# Fitting a nanobody to a fungal peptide-methionine (R)-S-oxide reductase

How do you cover an exposed hydrophobic patch when it is surrounded by charged side chains? That is the problem at this site on peptide-methionine (R)-S-oxide reductase from Ascomycota, where phenylalanine, proline and isoleucine lie among lysines and acidic residues, mostly on loops and strands. All structures and outcomes here are computational predictions, so real binding may differ.

Target sequence: MAFPIKKSPEEWKRILCPDRYKILRKKNTEPPGSGEYDSHYPLYGFYICAGCKFPLYKAETKFKSGCGWPSFYQSIENSVKRIPDLSGGRIRTEIVCSQCGGHLGHVFKGEGFNVPTDERHCVNSLSILYKNIKD

Starting nanobody: QVQLVEYGGGSVQAGGYLRLSCVASGSIRNFILLGWYRQAPGKERELVASIIDRTTFLYADSVKGRFTISRDNAKNTVYLQMNSLKPEDTAVYYCAAVRISKNAKMYWGQGTQVTVSS

Predicted structure:
Amino acid sequence: MAFPIKKSPEEWKRILCPDRYKILRKKNTEPPGSGEYDSHYPLYGFYICAGCKFPLYKAETKFKSGCGWPSFYQSIENSVKRIPDLSGGRIRTEIVCSQCGGHLGHVFKGEGFNVPTDERHCVNSLSILYKNIKD
Amino acid sequence: QVQLVEYGGGSVQAGGYLRLSCVASGSIRNFILLGWYRQAPGKERELVASIIDRTTFLYADSVKGRFTISRDNAKNTVYLQMNSLKPEDTAVYYCAAVRISKNAKMYWGQGTQVTVSS
Repeated sequence: MAFPIKKSPEEWKRILCPDRYKILRKKNTEPPGSGEYDSHYPLYGFYICAGCKFPLYKAETKFKSGCGWPSFYQSIENSVKRIPDLSGGRIRTEIVCSQCGGHLGHVFKGEGFNVPTDERHCVNSLSILYKNIKD
Repeated sequence: QVQLVEYGGGSVQAGGYLRLSCVASGSIRNFILLGWYRQAPGKERELVASIIDRTTFLYADSVKGRFTISRDNAKNTVYLQMNSLKPEDTAVYYCAAVRISKNAKMYWGQGTQVTVSS
């Protein structure tokens, strides 16, 4: 899969701190409940890709799931790509930044949360940055 | 709905220059991202340059030092100054934007052809 922003692993290591590099480029998952944004619910603003800064989620789509990671019910249109993930002996859907391919987490459907899309984008805090921008 | 229209494409010899303009149908003050992408025949679309959150500038490695993105909010226009053009810069260039709005999404222009002959 080709992405509009391509950088070598060495360049990603120079611009990302090691913890973010492991999540975004090596597809690690931060421990549940550990992330800066796990309990973060601003009234407005955006979360952008921590790697390439592309806007991914509006603050208004973030909801309380109780699962230990930031949860969003909808991404900004075309900001996130979905990739089948068969690793770990389970069938899941990986979500990545559409621009740089940075690993964000996984999306789950049909869980019955009271949200408009019946989806949960389960996103690592280390994959995103909050930007305090009003409409 | 936002309309983006690119201007300034054309043919030029290697070493030459072009300036692209992208005119938006509304105010560009409310965009979190303004950018230029390009797509050469048989290749995937790639980022050329972007302005993010009004203050962060990103460039593809292949154009650093040669291309400059800028904006004029009063004219609702984004520019791409392309200097020291190379045949490898030949592509259709697209303006792109993400608006700060209730239904934020990525908008694309129709594209303008840039051809650089050796």

Numbering is sequential along each chain, with no antibody scheme applied. Every mutation is in the nanobody, and each step is compared with the parent, meaning the best design so far.

## Step 1: I32G

I32 in CDR1 rests against target F46, P55 and I133. Replacing it with glycine gives a predicted loss, and the parent stays. The mutant has no reliably modelled pose, but removing the side chain probably uncovers hydrophobic surface and loosens the loop.

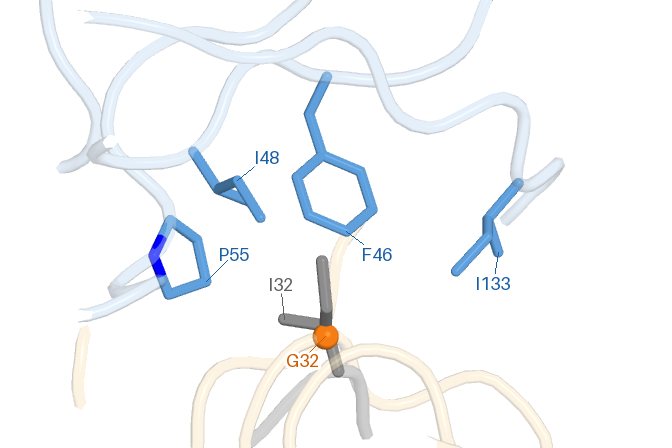
I32G near target F46, I48, P55 and I133, with the old side chain gray, the new residue orange and target residues blue. Dashes in these pictures mark polar contacts in a single prediction; the text goes by what most predictions agree on, which may be fewer bonds.

## Step 2: I52D + M106P

I52 in CDR2 touches target K53, while M106 in CDR3 meets target F54. The pair underperforms badly in silico and is dropped. No dependable complex emerges. Aspartate may suit the lysine's hydrocarbon stem poorly, or proline may distort CDR3, but their effects cannot be separated.

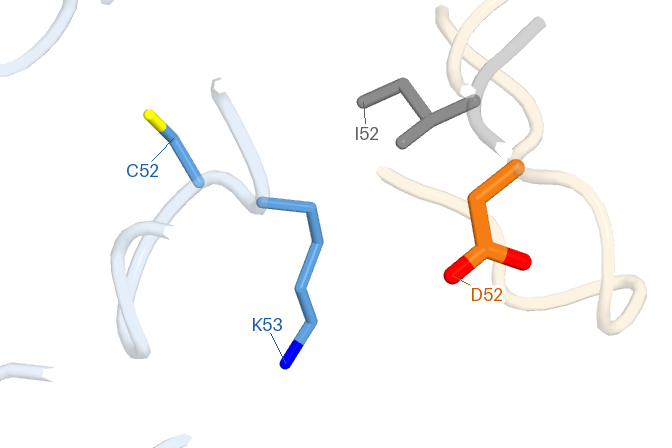
I52D beside target C52 and K53.

## Step 3: L33I

L33 in CDR1 lies against target F54 and P55. Isoleucine is predicted to diminish binding, so leucine stays. The mutant's placement is too uncertain to read contacts from. Since these residues are isomers, the likely issue is shape: isoleucine branches closer to the backbone.

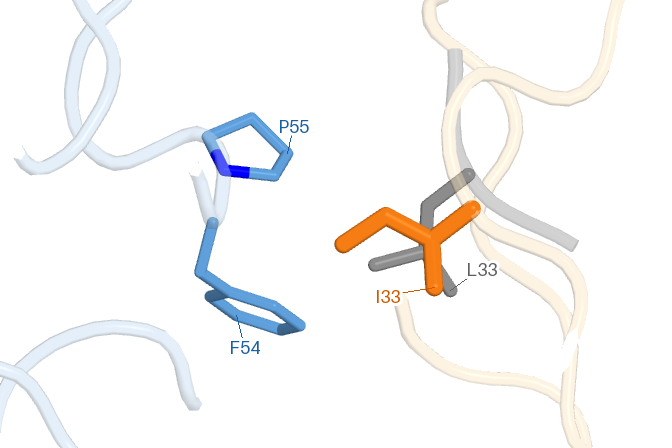
L33I with target F54 and P55.

## Step 4: I52V + I100L

I52 contacts target K53, and I100 in CDR3 reaches target F46, I133 and D135. Together the mutations give a large predicted gain and become the new parent.

V52 still touches K53, L100 now leans on target K58, and binder V98 leaves target P55. The loops may settle more comfortably, though these contacts hardly explain so large a change, and neither mutation can be credited alone.

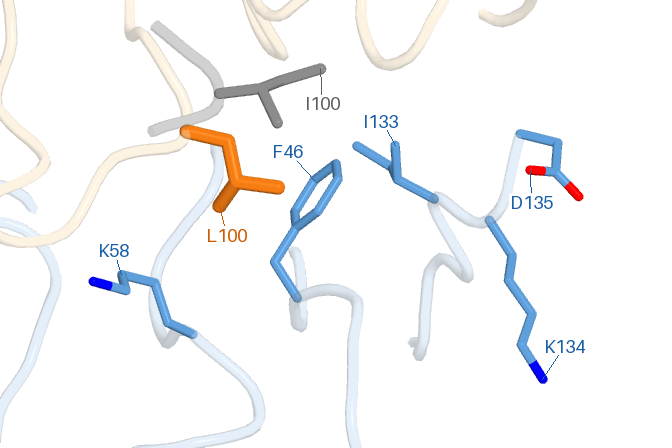
I100L among target F46, K58, I133, K134 and D135.

## Step 5: L33G + T56L

L33 covers target F54 and P55, and T56 in CDR2 sits against target K53. The result is a large predicted loss, leaving the parent unchanged. No trustworthy pose is available. Stripping the cover from F54 and P55 is a plausible cause, although leucine at 56 may contribute.

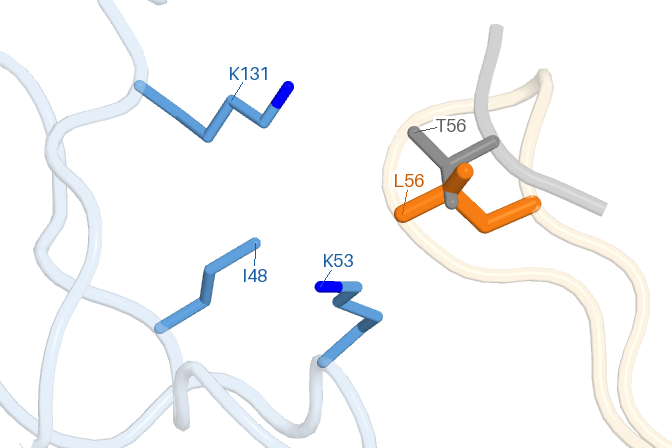
T56L near target I48, K53 and K131.

## Step 6: L33I

This mutation returns in a parent carrying V52 and L100, where L33 still meets target F54 and P55. It is predicted to diminish binding sharply and is discarded.

I33 keeps the same partners, but other contacts shift. Binder I32, L58 and D61 lose target F46, K53 and K7, respectively, while binder K64, L100 and K102 gain target E11, P55 and D135. Branching near the backbone may nudge the whole nanobody into a poorer fit.

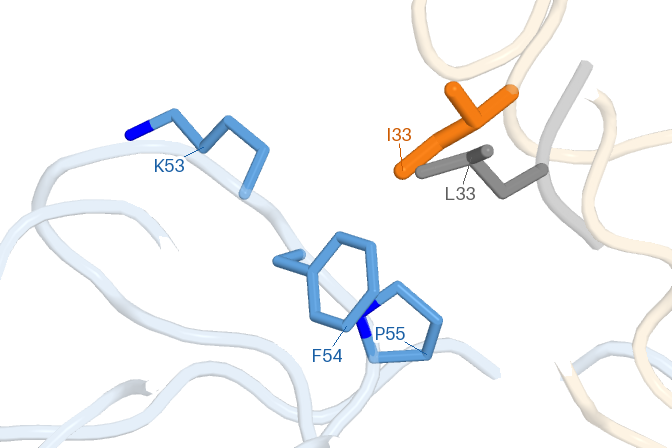
L33I beside target K53, F54 and P55.

## Step 7: L33Y

The same leucine, lying on target F54 and P55, now becomes tyrosine. This variant outperforms the parent in silico and replaces it.

Y33 retains those partners, while a salt bridge from binder D61 to target K7 disappears. Aromatic rings generally pair well with phenylalanine and proline, so a broader, flatter contact is the likely benefit.

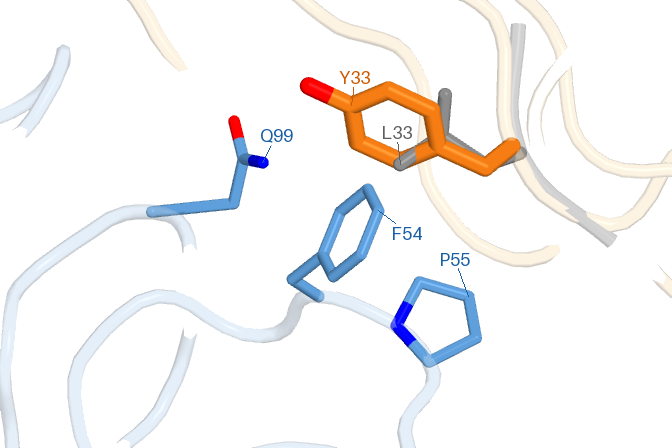
L33Y with target F54, P55 and Q99.

## Step 8: L100N

In the current parent, L100 touches target F46 and D135. Asparagine leaves predicted binding about level and is not adopted.

N100 hydrogen bonds to D135, but the leucine's packing goes, as does a backbone hydrogen bond from binder K102 to target K58. These changes may roughly cancel.

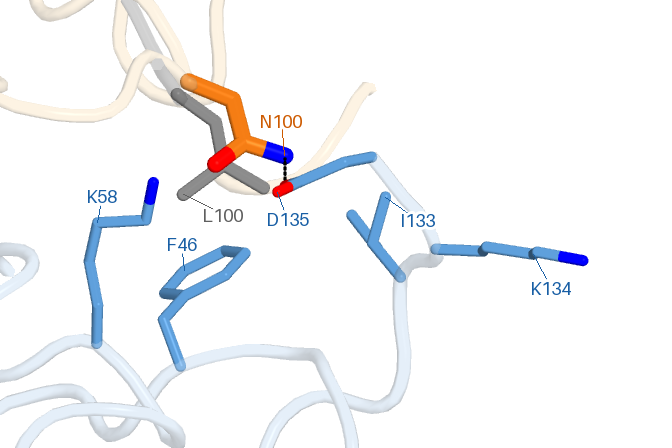
L100N amid target F46, K58, I133, K134 and D135.

## Step 9: D53P + S101T

D53 in CDR2 rests on target F46 and K131, and the backbone of S101 in CDR3 hydrogen bonds to target K58. The pair makes little difference in silico, so the parent stays.

P53 and T101 preserve those interactions, and binder R54 adds a hydrogen bond to the backbone of target I133. The tolerance suggests that the retained contacts depend on neither aspartate's charge nor serine's exact shape.

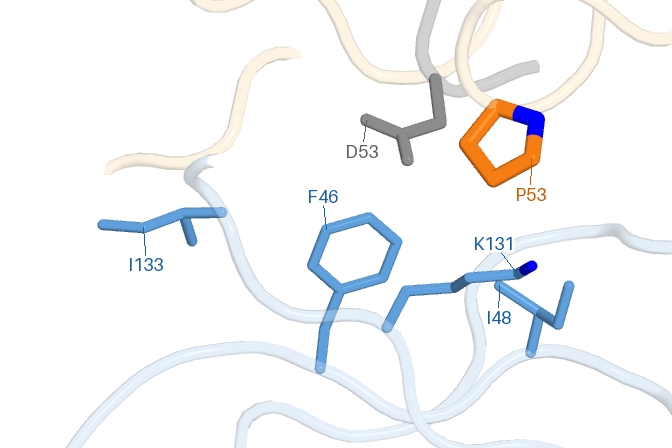
D53P near target F46, I48, K131 and I133.

## Step 10: I32W + S101Y

I32 contacts target F46 and P55, while S101 makes its backbone bond to target K58. A large predicted loss follows, and neither mutation is kept.

W32 reaches target I48, P55, K131 and I133 and hydrogen bonds to the K53 backbone, but leaves F46. Y101 loses the backbone bond and only grazes target K58 and D135. Binder V98 gains target P55, while binder D53 and L58 lose their packing. The added bulk may displace CDR2, however well connected the tryptophan looks.

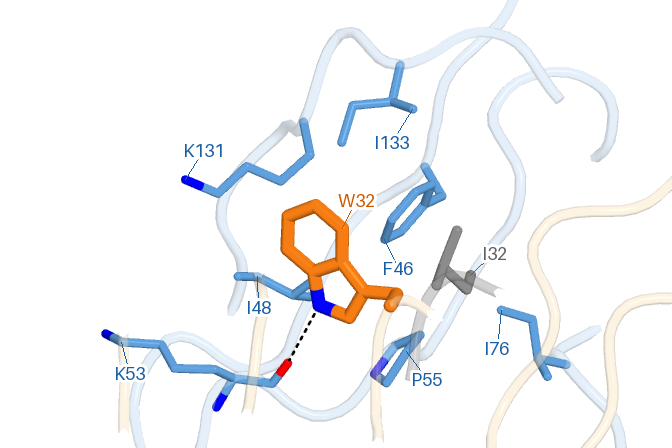
I32W among target F46, I48, K53, P55, K131 and I133.

## Step 11: L100Y + M106L

L100 lies against target F46 and D135, and M106 against target F54. This combination is predicted to boost binding and becomes the parent.

Y100 nestles among target G45, F46, K58 and I133, hydrogen bonding to E60 and the G45 backbone. L106 keeps F54 and adds a main-chain hydrogen bond with target E77, while binder V98 gains target I76. Tyrosine plausibly suits this mixed surface by offering both a ring and a hydroxyl, but leucine may share the credit.

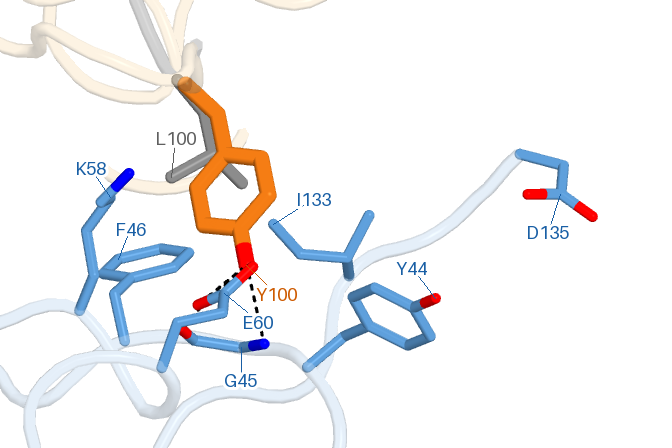
L100Y with target G45, F46, K58, E60, I133 and D135.

## Step 12: L58P + Y100F

Binder L58 in CDR2 touches target K53. Y100 bonds to target G45 and E60 and also contacts F46, K58 and I133. The double mutant underperforms in silico and is set aside.

F100 still meets G45, F46 and K58, but loses I133 and the hydrogen bonds. P58 scarcely reaches target C52 and K53, and binder V98 leaves target I76. The missing hydroxyl is a reasonable suspect, as is the thinner CDR2 contact.

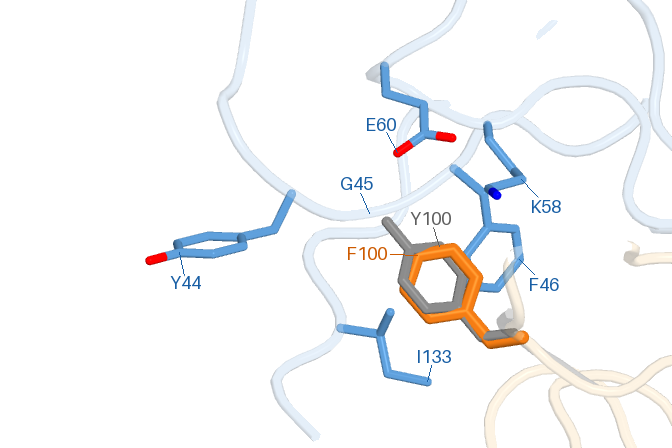
Y100F near target G45, F46, K58, E60 and I133.

## Step 13: Y100W + A104V

Y100 combines ring packing with its bonds to target G45 and E60. A104 in CDR3 touches target I76 and pairs with the E77 backbone. Enlarging both brings a predicted loss, so the parent holds.

W100 keeps the packing without the hydrogen bonds. V104 contacts target K58 and I76, but neither it nor binder L106 bonds to E77, and binder V98 loses I76. Either larger side chain could be prying CDR3 away from that stretch of backbone.

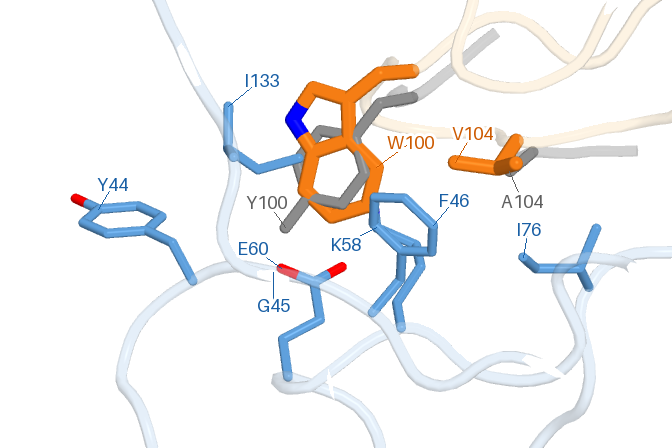
Y100W + A104V among target G45, F46, K58, E60, I76 and I133.

## Step 14: Y33I + N103Y

Y33 covers target F54 and P55, whereas N103 in CDR3 only brushes target K58. Binding is predicted to diminish greatly, and the pair is dropped. The complex cannot be placed with confidence. The earlier isoleucine results point toward position 33, although Y103 cannot be cleared.

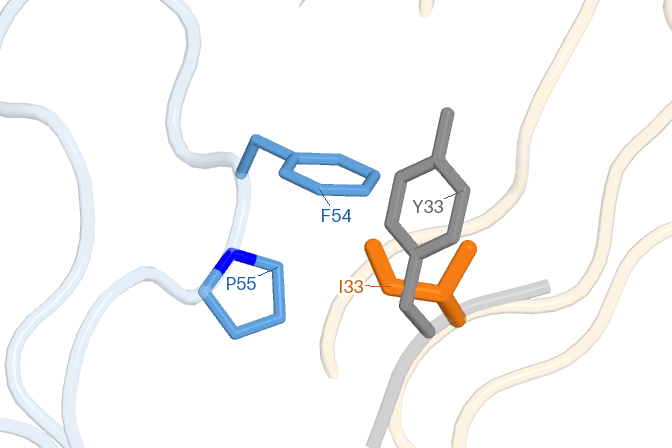
Y33I beside target F54 and P55.

## Step 15: Y100P + K105R

Y100 engages target G45, F46, K58, E60 and I133, and K105 in CDR3 lies along target E77. This variant underperforms in silico, and the parent is retained.

P100 makes only glancing contact with target D135, while R105 keeps E77. Binder D53 gains a salt bridge to target K131, and binder V98 trades target I76 for P55. Losing the tyrosine's interactions probably matters more than the conservative change at 105.

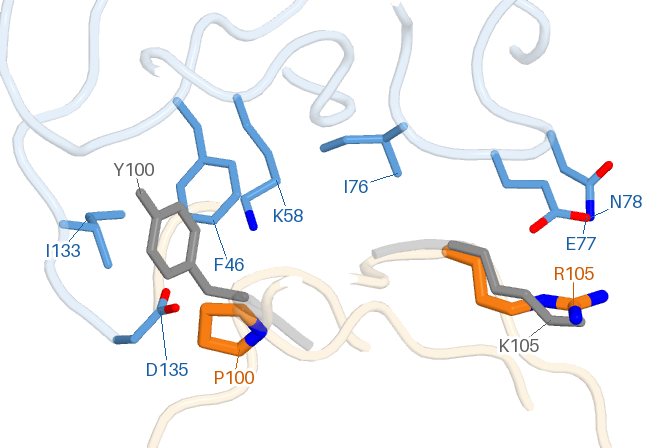
Y100P + K105R with target F46, K58, I76, E77, I133 and D135.

## The resulting design

The best design is the parent from step 11, carrying L33Y + I52V + I100Y + M106L relative to the start. It shows a large predicted gain overall, with a confidently modelled interface.

Final sequence: QVQLVEYGGGSVQAGGYLRLSCVASGSIRNFIYLGWYRQAPGKERELVASIVDRTTFLYADSVKGRFTISRDNAKNTVYLQMNSLKPEDTAVYYCAAVRYSKNAKLYWGQGTQVTVSS

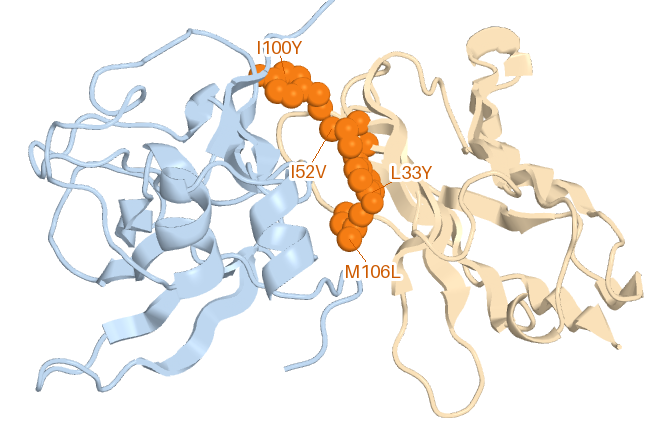
The final complex, with the target pale blue, the binder pale orange and side chains that differ from the start as orange spheres.

## What this target wants from a binder

The predictions favor well-shaped hydrophobic cover over target F46, F54 and P55, supplied by binder I32, Y33, V98 and L106. The clearest evidence is at position 33, where single mutations put tyrosine above leucine and leucine above isoleucine.

At the polar rim, they favor tyrosine at binder position 100, whose ring packs while its hydroxyl can reach target G45 and E60, though that evidence comes from paired mutations. Aliphatic binder residues V52 and L58 meet target K53. CDR3 also uses its backbone, bonding from 101 and 102 to target K58 and from 104 and 106 to target E77. Framework residues Y37, E44 and L47 contact the target's N-terminal segment, with Y37 also reaching Q99, but their preferences are untested.

The predictions argue against glycine at binder position 32 and isoleucine at 33. More tentatively, they disfavor glycine at 33, aspartate at 52, large aromatics at 32 and 101, extra bulk at 104, and proline at 58, 100 or 106, even though position 53 tolerates it.